# Binding the strand edges of a PRC-barrel domain

An exposed β-strand presents a binder with two chemical demands: its backbone needs hydrogen-bond partners in the proper register, and the greasy and charged side chains beside it need compatible neighbours. This was the problem posed to a 69-residue minibinder by its target, a PRC-barrel domain-containing protein from Bacillaceae. All structures here were modelled, so every effect on binding should be read as a prediction rather than a measurement.

Target sequence: MRTFSTVEGLPVISLSSGEECGHILDLFYENGSICGFMIDAKGWFTKHQFLPVSAIKSIGTDGVMVEHPQDLKPITHKIKNCYSLKTGKKKLHGTALLTAEGEKLGLLEDVYFMEELGTIIGYEVTEGW

Starting binder: NSKKFIISENGNIEDSIEWPAPYMITFMVNGRKTRVLQLNPDPKIVKELLDFIKEKHGLKDEDIIIREL

Folding the sequences together gives this model.
């Protein structure tokens, strides 16, 4: 079990090459699940990349393991239209979580998930200042 | 009993989620009230989540309020 705040900034390391491919910047959200992560790819002029949850071998304390550097993919137009947690125009951080009756529970701060399939098991909310 | 929850951003996002008997876990972090809406009623998952929250924030059982929504 992890939160995004405990995974943010971790290096992405390829098992096949031993190389650091980049680090976790953000997640992509779709319909109550994490579909993958936004990666700041290694290099000054590299575009951000997409790491699908299905390509992750493990999420350790100090790194996110993938099999090959090629498991990082271009961010497609479809992925750009997903919500992210912390960055971009479609960010979830600071959005309200409400009951169906319209009661405000708080503003979204973090997500709790199981590492296997990116299954979200909890939403952390705070009362706004 | 099932509850529906909506994530919204400026009225543009509606993700409707329905759970049987969800839990609200309430605690303080740096003087701010923090809540975790627990999505899985499995007692093992609830326990794992509580243990994780306590370790992450340095909390004791007395610092945490749990209620069913």
């Amino acid at each position: 079990m992890r939160t995004f705040s405990t995974v943010e900034g971790l290096p992405v390391i390829s098992l096949s090459s031993g190389e650091e491919c980049g680090h976790i910047l953000d997640l992509f959200y779709e319909n109550g699940s994490i579909c993958g992560f936004m990666i700041d790819a290694k290099g000054w002029f590299t575009k951000h990349q997409f790491l699908p949850v299905s390509a992750i071998k493990s999420i350790g304390t100090d790194g996110v393991m993938v099999e090959h550097p090629q498991d990082l993919k271009p961010i497609t137009h479809k992925i750009k239209n997903c919500y992210s947690l912390k960055t971009g125009k479609k960010k979830l951080h600071g959005t309200a979580l409400l009951t169906a009756e319209g009661e405000k529970l708080g503003l979204l701060e973090d997500v709790y998930f199981m590492e296997e399939l990116g299954t979200i098991i909890g939403y952390e909310v705070t009362e706004g200042w | 009993n099932s509850k529906k929850f909506i994530i919204s951003e400026n009225g543009n996002i509606e993700d409707s989620i329905e759970w049987p008997a969800p839990y609200m876990i309430t605690f303080m972090v740096n003087g701010r009230k923090t809540r975790v809406l627990q999505l899985n009623p499995d007692p093992k998952i609830v326990k794992e989540l509580l243990d994780f929250i306590k370790e992450k924030h340095g909390l004791k059982d007395e610092d945490i309020i749990i209620r069913e929504l």

The binder's first strand paired with the target backbone at Ala96, Leu98 and Ala100, while its third strand and the following loop ran along target Ile121 to Glu127. Its second strand lay against target Leu105 and Tyr123, and its helix covered the target's amino terminus and Tyr112. Each mutant was made from, and compared with, the current lead, meaning the best design so far. Edits were carried forward only when the mutant surpassed it.

## The first strand, loops and helix

Changing isoleucine 7 to arginine, glutamate 9 to glycine and aspartate 15 to leucine was predicted to be neutral. Binder residue 7 left target Tyr123 for Leu92 and Thr95, hydrogen-bonding to the threonine, which the new glycine hardly reached. The leucine replaced a hydrogen bond to target Tyr29 with packing. Gains and losses may have cancelled.

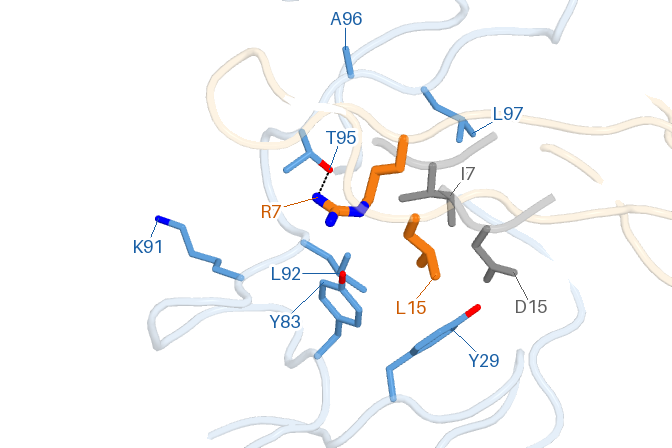
Isoleucine 7 to arginine and aspartate 15 to leucine, with old side chains gray, new ones orange, and target residues including Tyr29, Leu92 and Thr95 blue. The close-ups each come from a single predicted structure, whose polar contacts are dashed; some don't hold up in repeat predictions, and the text doesn't count them.

A mutant carrying serine 8 to proline and isoleucine 13 to proline was level with the current lead by the score. Proline has no amide hydrogen, and binder residue 8 lost its backbone bond to target Ala96, but the ring settled against Ala96 and Leu98, perhaps in compensation. Binder residue 13 had no lasting target contact in either form.

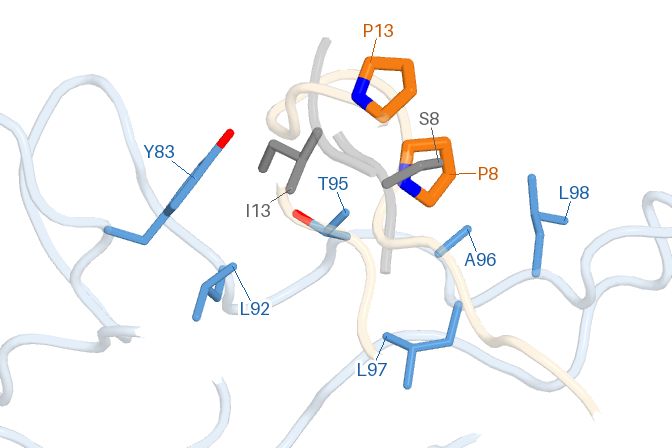
Serine 8 to proline and isoleucine 13 to proline, with target Ala96, Leu97 and Leu98.

Isoleucine 7 to tyrosine, together with glycine 31 to valine, was predicted to be deleterious. The tyrosine lay against target Tyr83 instead of Tyr123, and neighbouring binder Ser8 lost its backbone bond to target Ala96. The valine formed no stable target contact but may have strained a loop suited to glycine, so either edit could have been responsible.

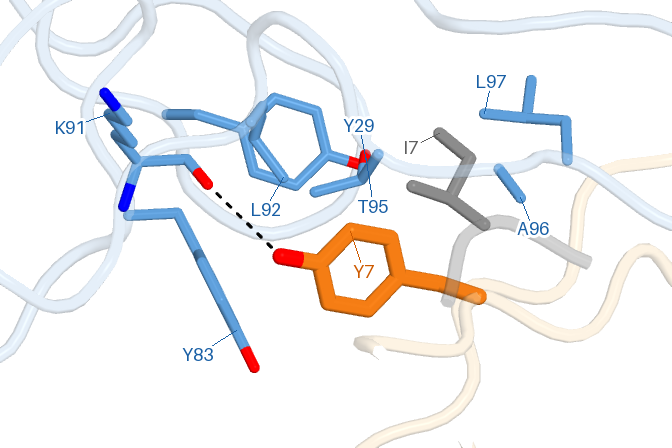
Isoleucine 7 to tyrosine, with target Tyr29, Tyr83 and Ala96.

In the helix, glutamate 48 to phenylalanine and lysine 56 to arginine left expected binding essentially unchanged. The phenylalanine covered target Met1 and Met114, which the glutamate had only grazed. The arginine kept the hydrogen bond to target Ser5, added one to Tyr112 and touched Thr3, but the loss of the salt bridge to Asp110 may have offset these additions.

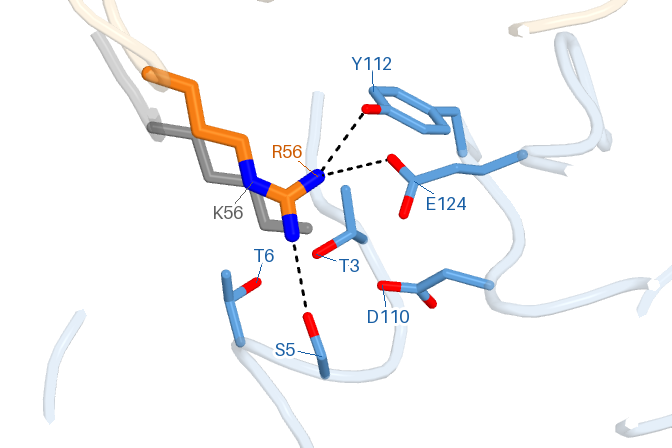
Lysine 56 to arginine, with target Thr3, Ser5, Asp110 and Tyr112.

## The third strand and the surrounding sheet

With phenylalanine 5 to isoleucine and leucine 37 to serine, the mutant was expected to be a weaker binder. Binder residue 5 stayed on target Thr99 but exchanged Leu105 for Leu97. The serine preserved the backbone bond to target Tyr123 while giving up the leucine's packing against Leu97. Both edits removed nonpolar bulk, which probably left this hydrophobic patch less well covered.

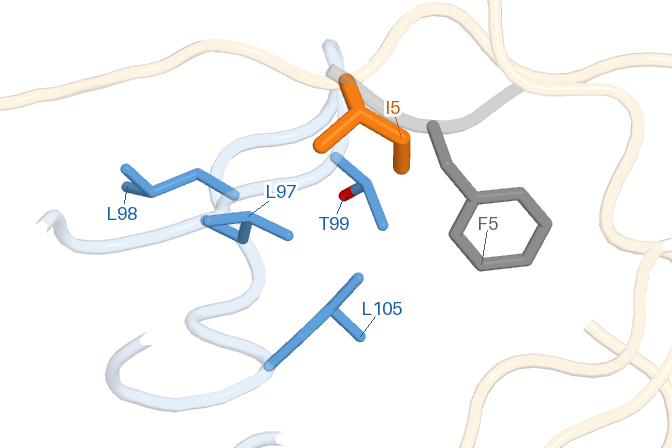
Phenylalanine 5 to isoleucine, with target Leu97, Thr99 and Leu105.

The combination of lysine 33 to asparagine, glutamate 48 to valine and isoleucine 53 to methionine was inferior by the score. The lysine had both lain against target Glu127 and paired with its backbone, whereas the asparagine did neither. Because the valine reached target Met1 and the methionine maintained contact with Tyr112, fraying of the strand pair seemed the likeliest cause, although it was not isolated.

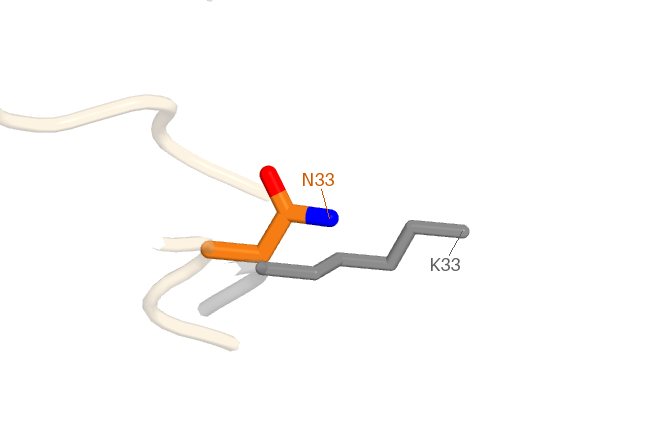
Lysine 33 to asparagine, with the old binder laid onto the new pose and no target residue near enough to draw.

Glycine 31 to valine and lysine 33 to histidine were jointly predicted to be deleterious. The histidine still touched and hydrogen-bonded to target Glu127, but the backbone pairing was gone, and the valine again found no steady partner. Both that valine and the loss of that pairing had appeared in earlier inferior mutants, so neither could be singled out.

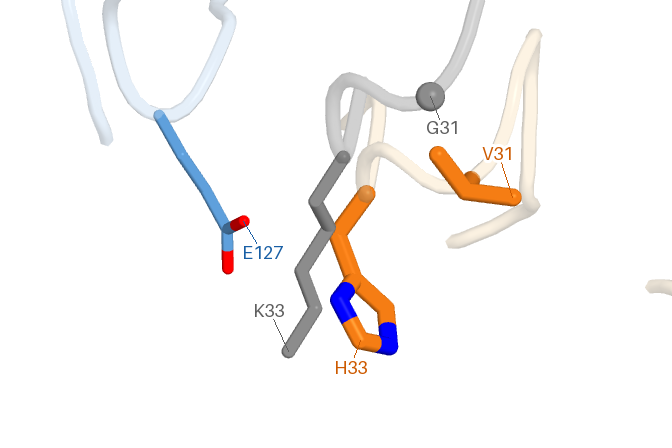
Lysine 33 to histidine and glycine 31 to valine, with target Glu127.

Arginine 35 to glutamate, valine 36 to lysine and leucine 49 to tyrosine gave a mutant expected to be a far weaker binder. It could not be placed reliably on the target, so only the old contacts offered clues. The arginine had formed a salt bridge with target Glu127, which a glutamate would be likely to repel. The valine and leucine had both rested on target Tyr112, where larger, more polar replacements may have fitted poorly.

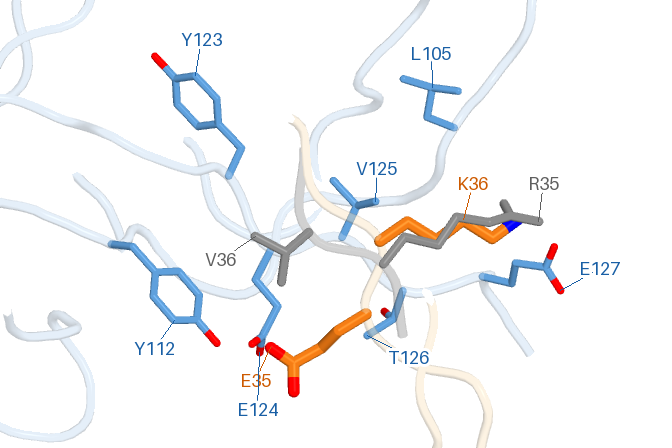
Valine 36 to lysine and arginine 35 to glutamate, laid onto the earlier design's pose, with target Tyr112, Glu124 and Glu127.

The prediction was neutral for isoleucine 6 to tyrosine, arginine 32 to lysine, threonine 34 to isoleucine and leucine 37 to methionine. The tyrosine kept the backbone bond to target Leu98 and spread over Thr99 and Ala100, although binder Lys4 lost its bond to that alanine. Binder residues 32 and 34 gave up contact with target Trp129 and Thr126, respectively. The methionine remained paired with target Tyr123 while its side chain moved from Leu97 to Leu105.

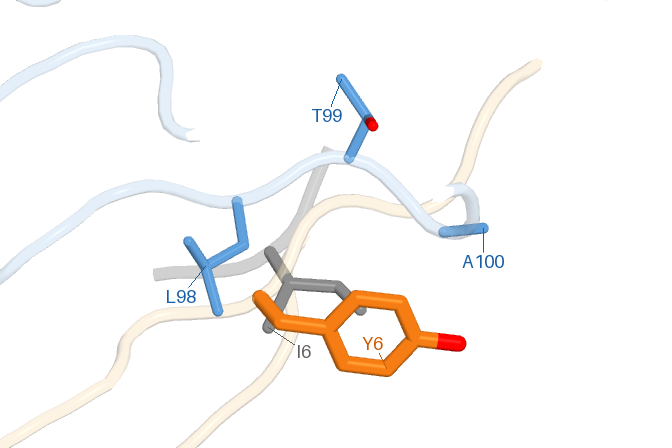
Isoleucine 6 to tyrosine, with target Leu98, Thr99 and Ala100.

Glutamate 9 to glutamine with arginine 32 to leucine made no appreciable difference by the score. The glutamine lay against target Thr95 as the glutamate had, and the leucine lacked the arginine's contact with target Trp129. Neither original charge appeared essential.

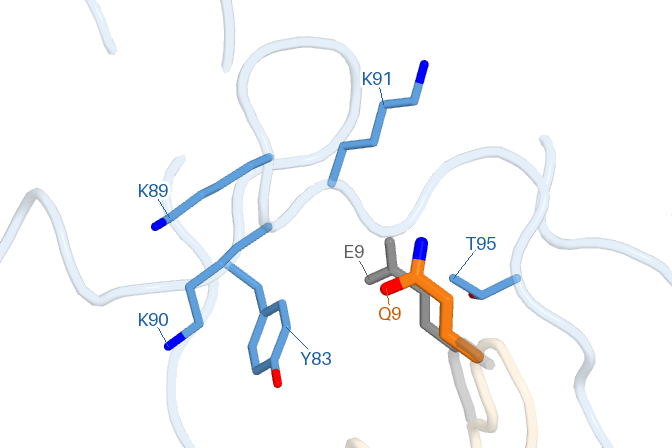
Glutamate 9 to glutamine, with target Tyr83, Lys89 and Thr95.

Isoleucine 6 to tyrosine, arginine 32 to lysine and threonine 34 to isoleucine, this time with binder Leu37 intact, were predicted to be neutral. Packing against target Thr99 and Ala100 was again gained, and that against Trp129 and Thr126 lost. The similar results with and without methionine suggested that binder position 37 tolerated a flexible nonpolar side chain of about leucine's size.

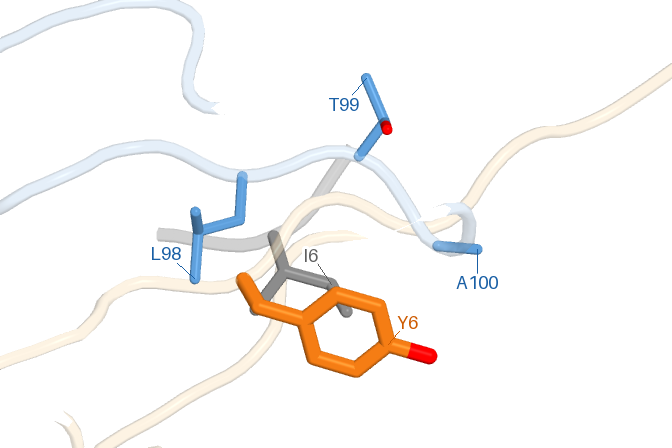
Isoleucine 6 to tyrosine, beside target Leu98, Thr99 and Ala100.

A mutant combining glycine 31 to lysine, arginine 35 to tryptophan, leucine 37 to tryptophan and isoleucine 45 to glutamate was far inferior by the score. The tryptophans retained the backbone bonds to target Val125 and Tyr123, but the arginine's links to Glu127 and the Leu105 backbone disappeared, as did the leucine's packing against Leu97. Indole rings side by side on one face of the strand may have been too bulky. The other edits made little or no target contact, though they could have disturbed the binder's fold.

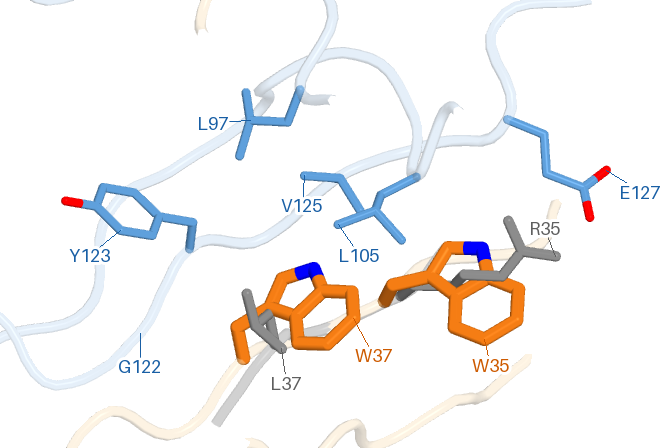
Arginine 35 to tryptophan and leucine 37 to tryptophan, with target Leu97, Leu105, Tyr123, Val125 and Glu127.

## The hydrophobic face and its polar rim

Tryptophan 19 to phenylalanine with glutamine 38 to alanine was predicted to be strongly beneficial, and this mutant replaced the starting design as the current lead. The tryptophan had rested on target Tyr123, whereas the phenylalanine engaged Leu97 as well. Binder Phe5 also reached target Leu97, and binder Ile17 gained target Tyr29 and Tyr83, suggesting that the smaller ring let the sheet seat more closely. Binder residue 38 only brushed target Ile121 before and after, but a contribution from the alanine could not be excluded.

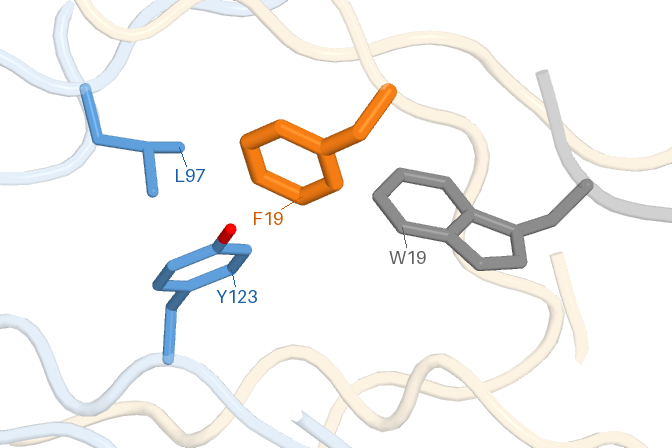
Tryptophan 19 to phenylalanine, with the old binder laid onto the new pose beside target Leu97 and Tyr123.

On this background, leucine 39 to proline and histidine 57 to tyrosine were expected to leave binding about the same. The proline stayed against target Ile121 and Tyr123 but forfeited the backbone bond to Ile121. The tyrosine kept the histidine's hydrogen bond to target Glu124 and added packing there. Elsewhere, binder Lys56 lost its salt bridges and binder Leu49 reached target Ile121, so new packing may have balanced the polar losses.

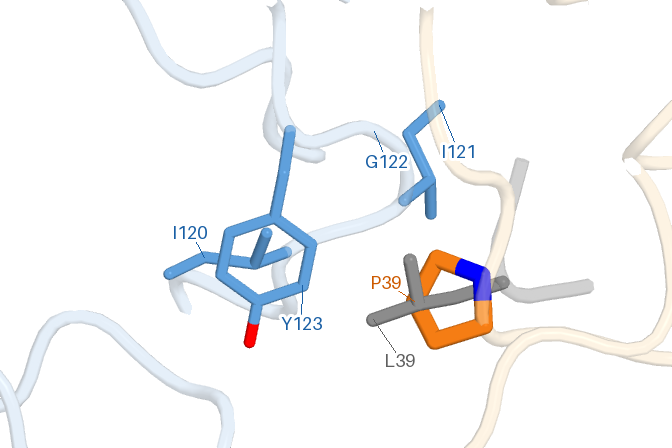
Leucine 39 to proline, with target Ile120, Ile121, Gly122 and Tyr123.

Arginine 35 to tyrosine, phenylalanine 52 to tyrosine and lysine 56 to tyrosine produced a mutant that was superior by the score and became the current lead. Binder Tyr35 packed against target Leu105 instead of bonding to its backbone, and hydrogen-bonded to Glu127. Binder Tyr52 kept the phenylalanine's contacts and added a bond to the backbone of target Thr3. Binder Tyr56 exchanged salt bridges with target Asp110 and Glu124 for hydrogen bonds to Thr3 and Asp110, while lying against Thr3, Thr6 and Tyr112. A ring bearing a hydroxyl plausibly suited these partly polar surfaces, although no single tyrosine could be credited.

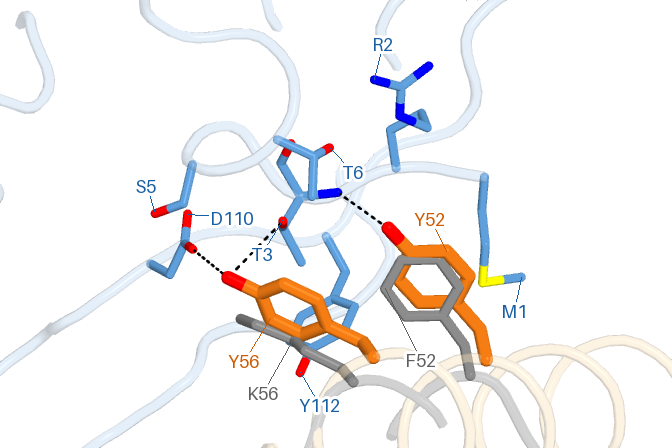
Phenylalanine 52 to tyrosine and lysine 56 to tyrosine, with target Met1, Thr3, Thr6, Asp110 and Tyr112.

Weaker binding was expected from phenylalanine 27 to histidine with leucine 37 to phenylalanine. The new phenylalanine added target Val125 to existing contacts with Leu97 and Leu105, yet binder Lys3, Lys4 and Met24 lost their respective contacts with target Thr99, Ala100 and Leu105. The rigid ring may have wedged the surfaces apart. The histidine gave up only a marginal contact with target Glu124, but might have unsettled the binder's own packing.

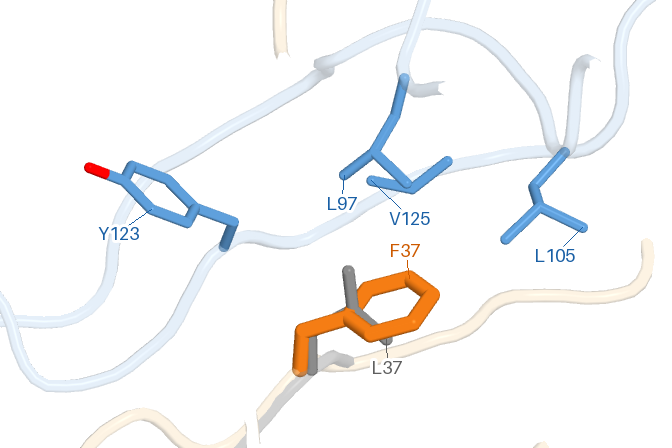
Leucine 37 to phenylalanine, with target Leu97, Leu105, Tyr123 and Val125.

Isoleucine 6 to tyrosine, proline 22 to tyrosine, tyrosine 35 to arginine and tyrosine 52 to valine were together predicted to be beneficial, and all were carried forward. The restored arginine bonded to the backbone of target Leu105 and formed a salt bridge with Glu127. Binder Tyr6 covered target Thr99 and Ala100, as it had in neutral mutants, while the valine kept target Met1 and Tyr112 but lost Arg2 and Thr3. Binder residue 22 had no persistent target contact, though removing a proline may have steadied its strand. The contacts did not reveal which edit mattered most.

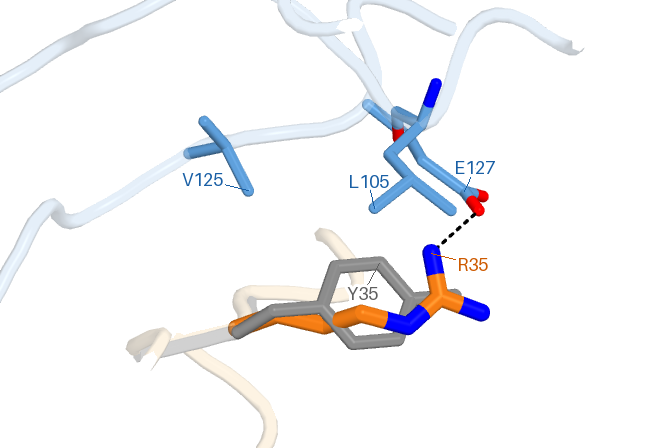
Tyrosine 35 to arginine, with target Leu105, Val125 and Glu127.

## The interface as a whole

That mutant was the best overall, far superior to the start by the score and with a confidently predicted interface. Its net edits were isoleucine 6 to tyrosine, tryptophan 19 to phenylalanine, proline 22 to tyrosine, glutamine 38 to alanine, phenylalanine 52 to valine and lysine 56 to tyrosine.

Final binder: NSKKFYISENGNIEDSIEFPAYYMITFMVNGRKTRVLALNPDPKIVKELLDVIKEYHGLKDEDIIIREL

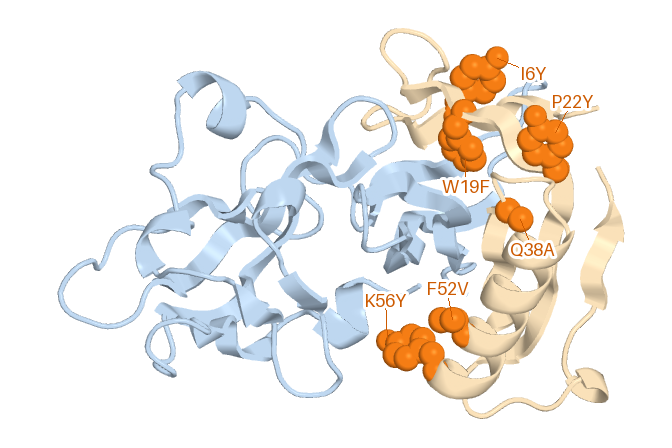
The final complex, with the target pale blue, the binder pale orange and side chains that differ from the start as orange spheres.

The predictions favored a binder that paired with both target edges, using the backbone of positions 6 and 8 on one side and 33, 35, 37 and 39 on the other. Between them, the hydrophobic patch of target Leu97, Leu105 and Tyr123 was best served by binder Phe5, Phe19 and Leu37, with methionine tolerated at 37. Binder position 35 suited a side chain able to donate a hydrogen bond to target Glu127, whether arginine or tyrosine. Around target Tyr112, the favored design placed nonpolar residues at binder positions 36, 49, 52 and 53, with no ring required at 52, and set binder Tyr56 against target Thr3, Ser5 and Thr6.

Because the edits came in groups, the cautions were also inferences. The predictions disfavored serine or aromatic bulk at binder position 37, glutamate or tryptophan at 35, replacement of binder Gly31, and edits at 33 that broke the backbone pairing with target Glu127. They pointed toward continuous strand pairing, closely fitted nonpolar side chains at the centre, and hydrogen-bonding groups at the rim.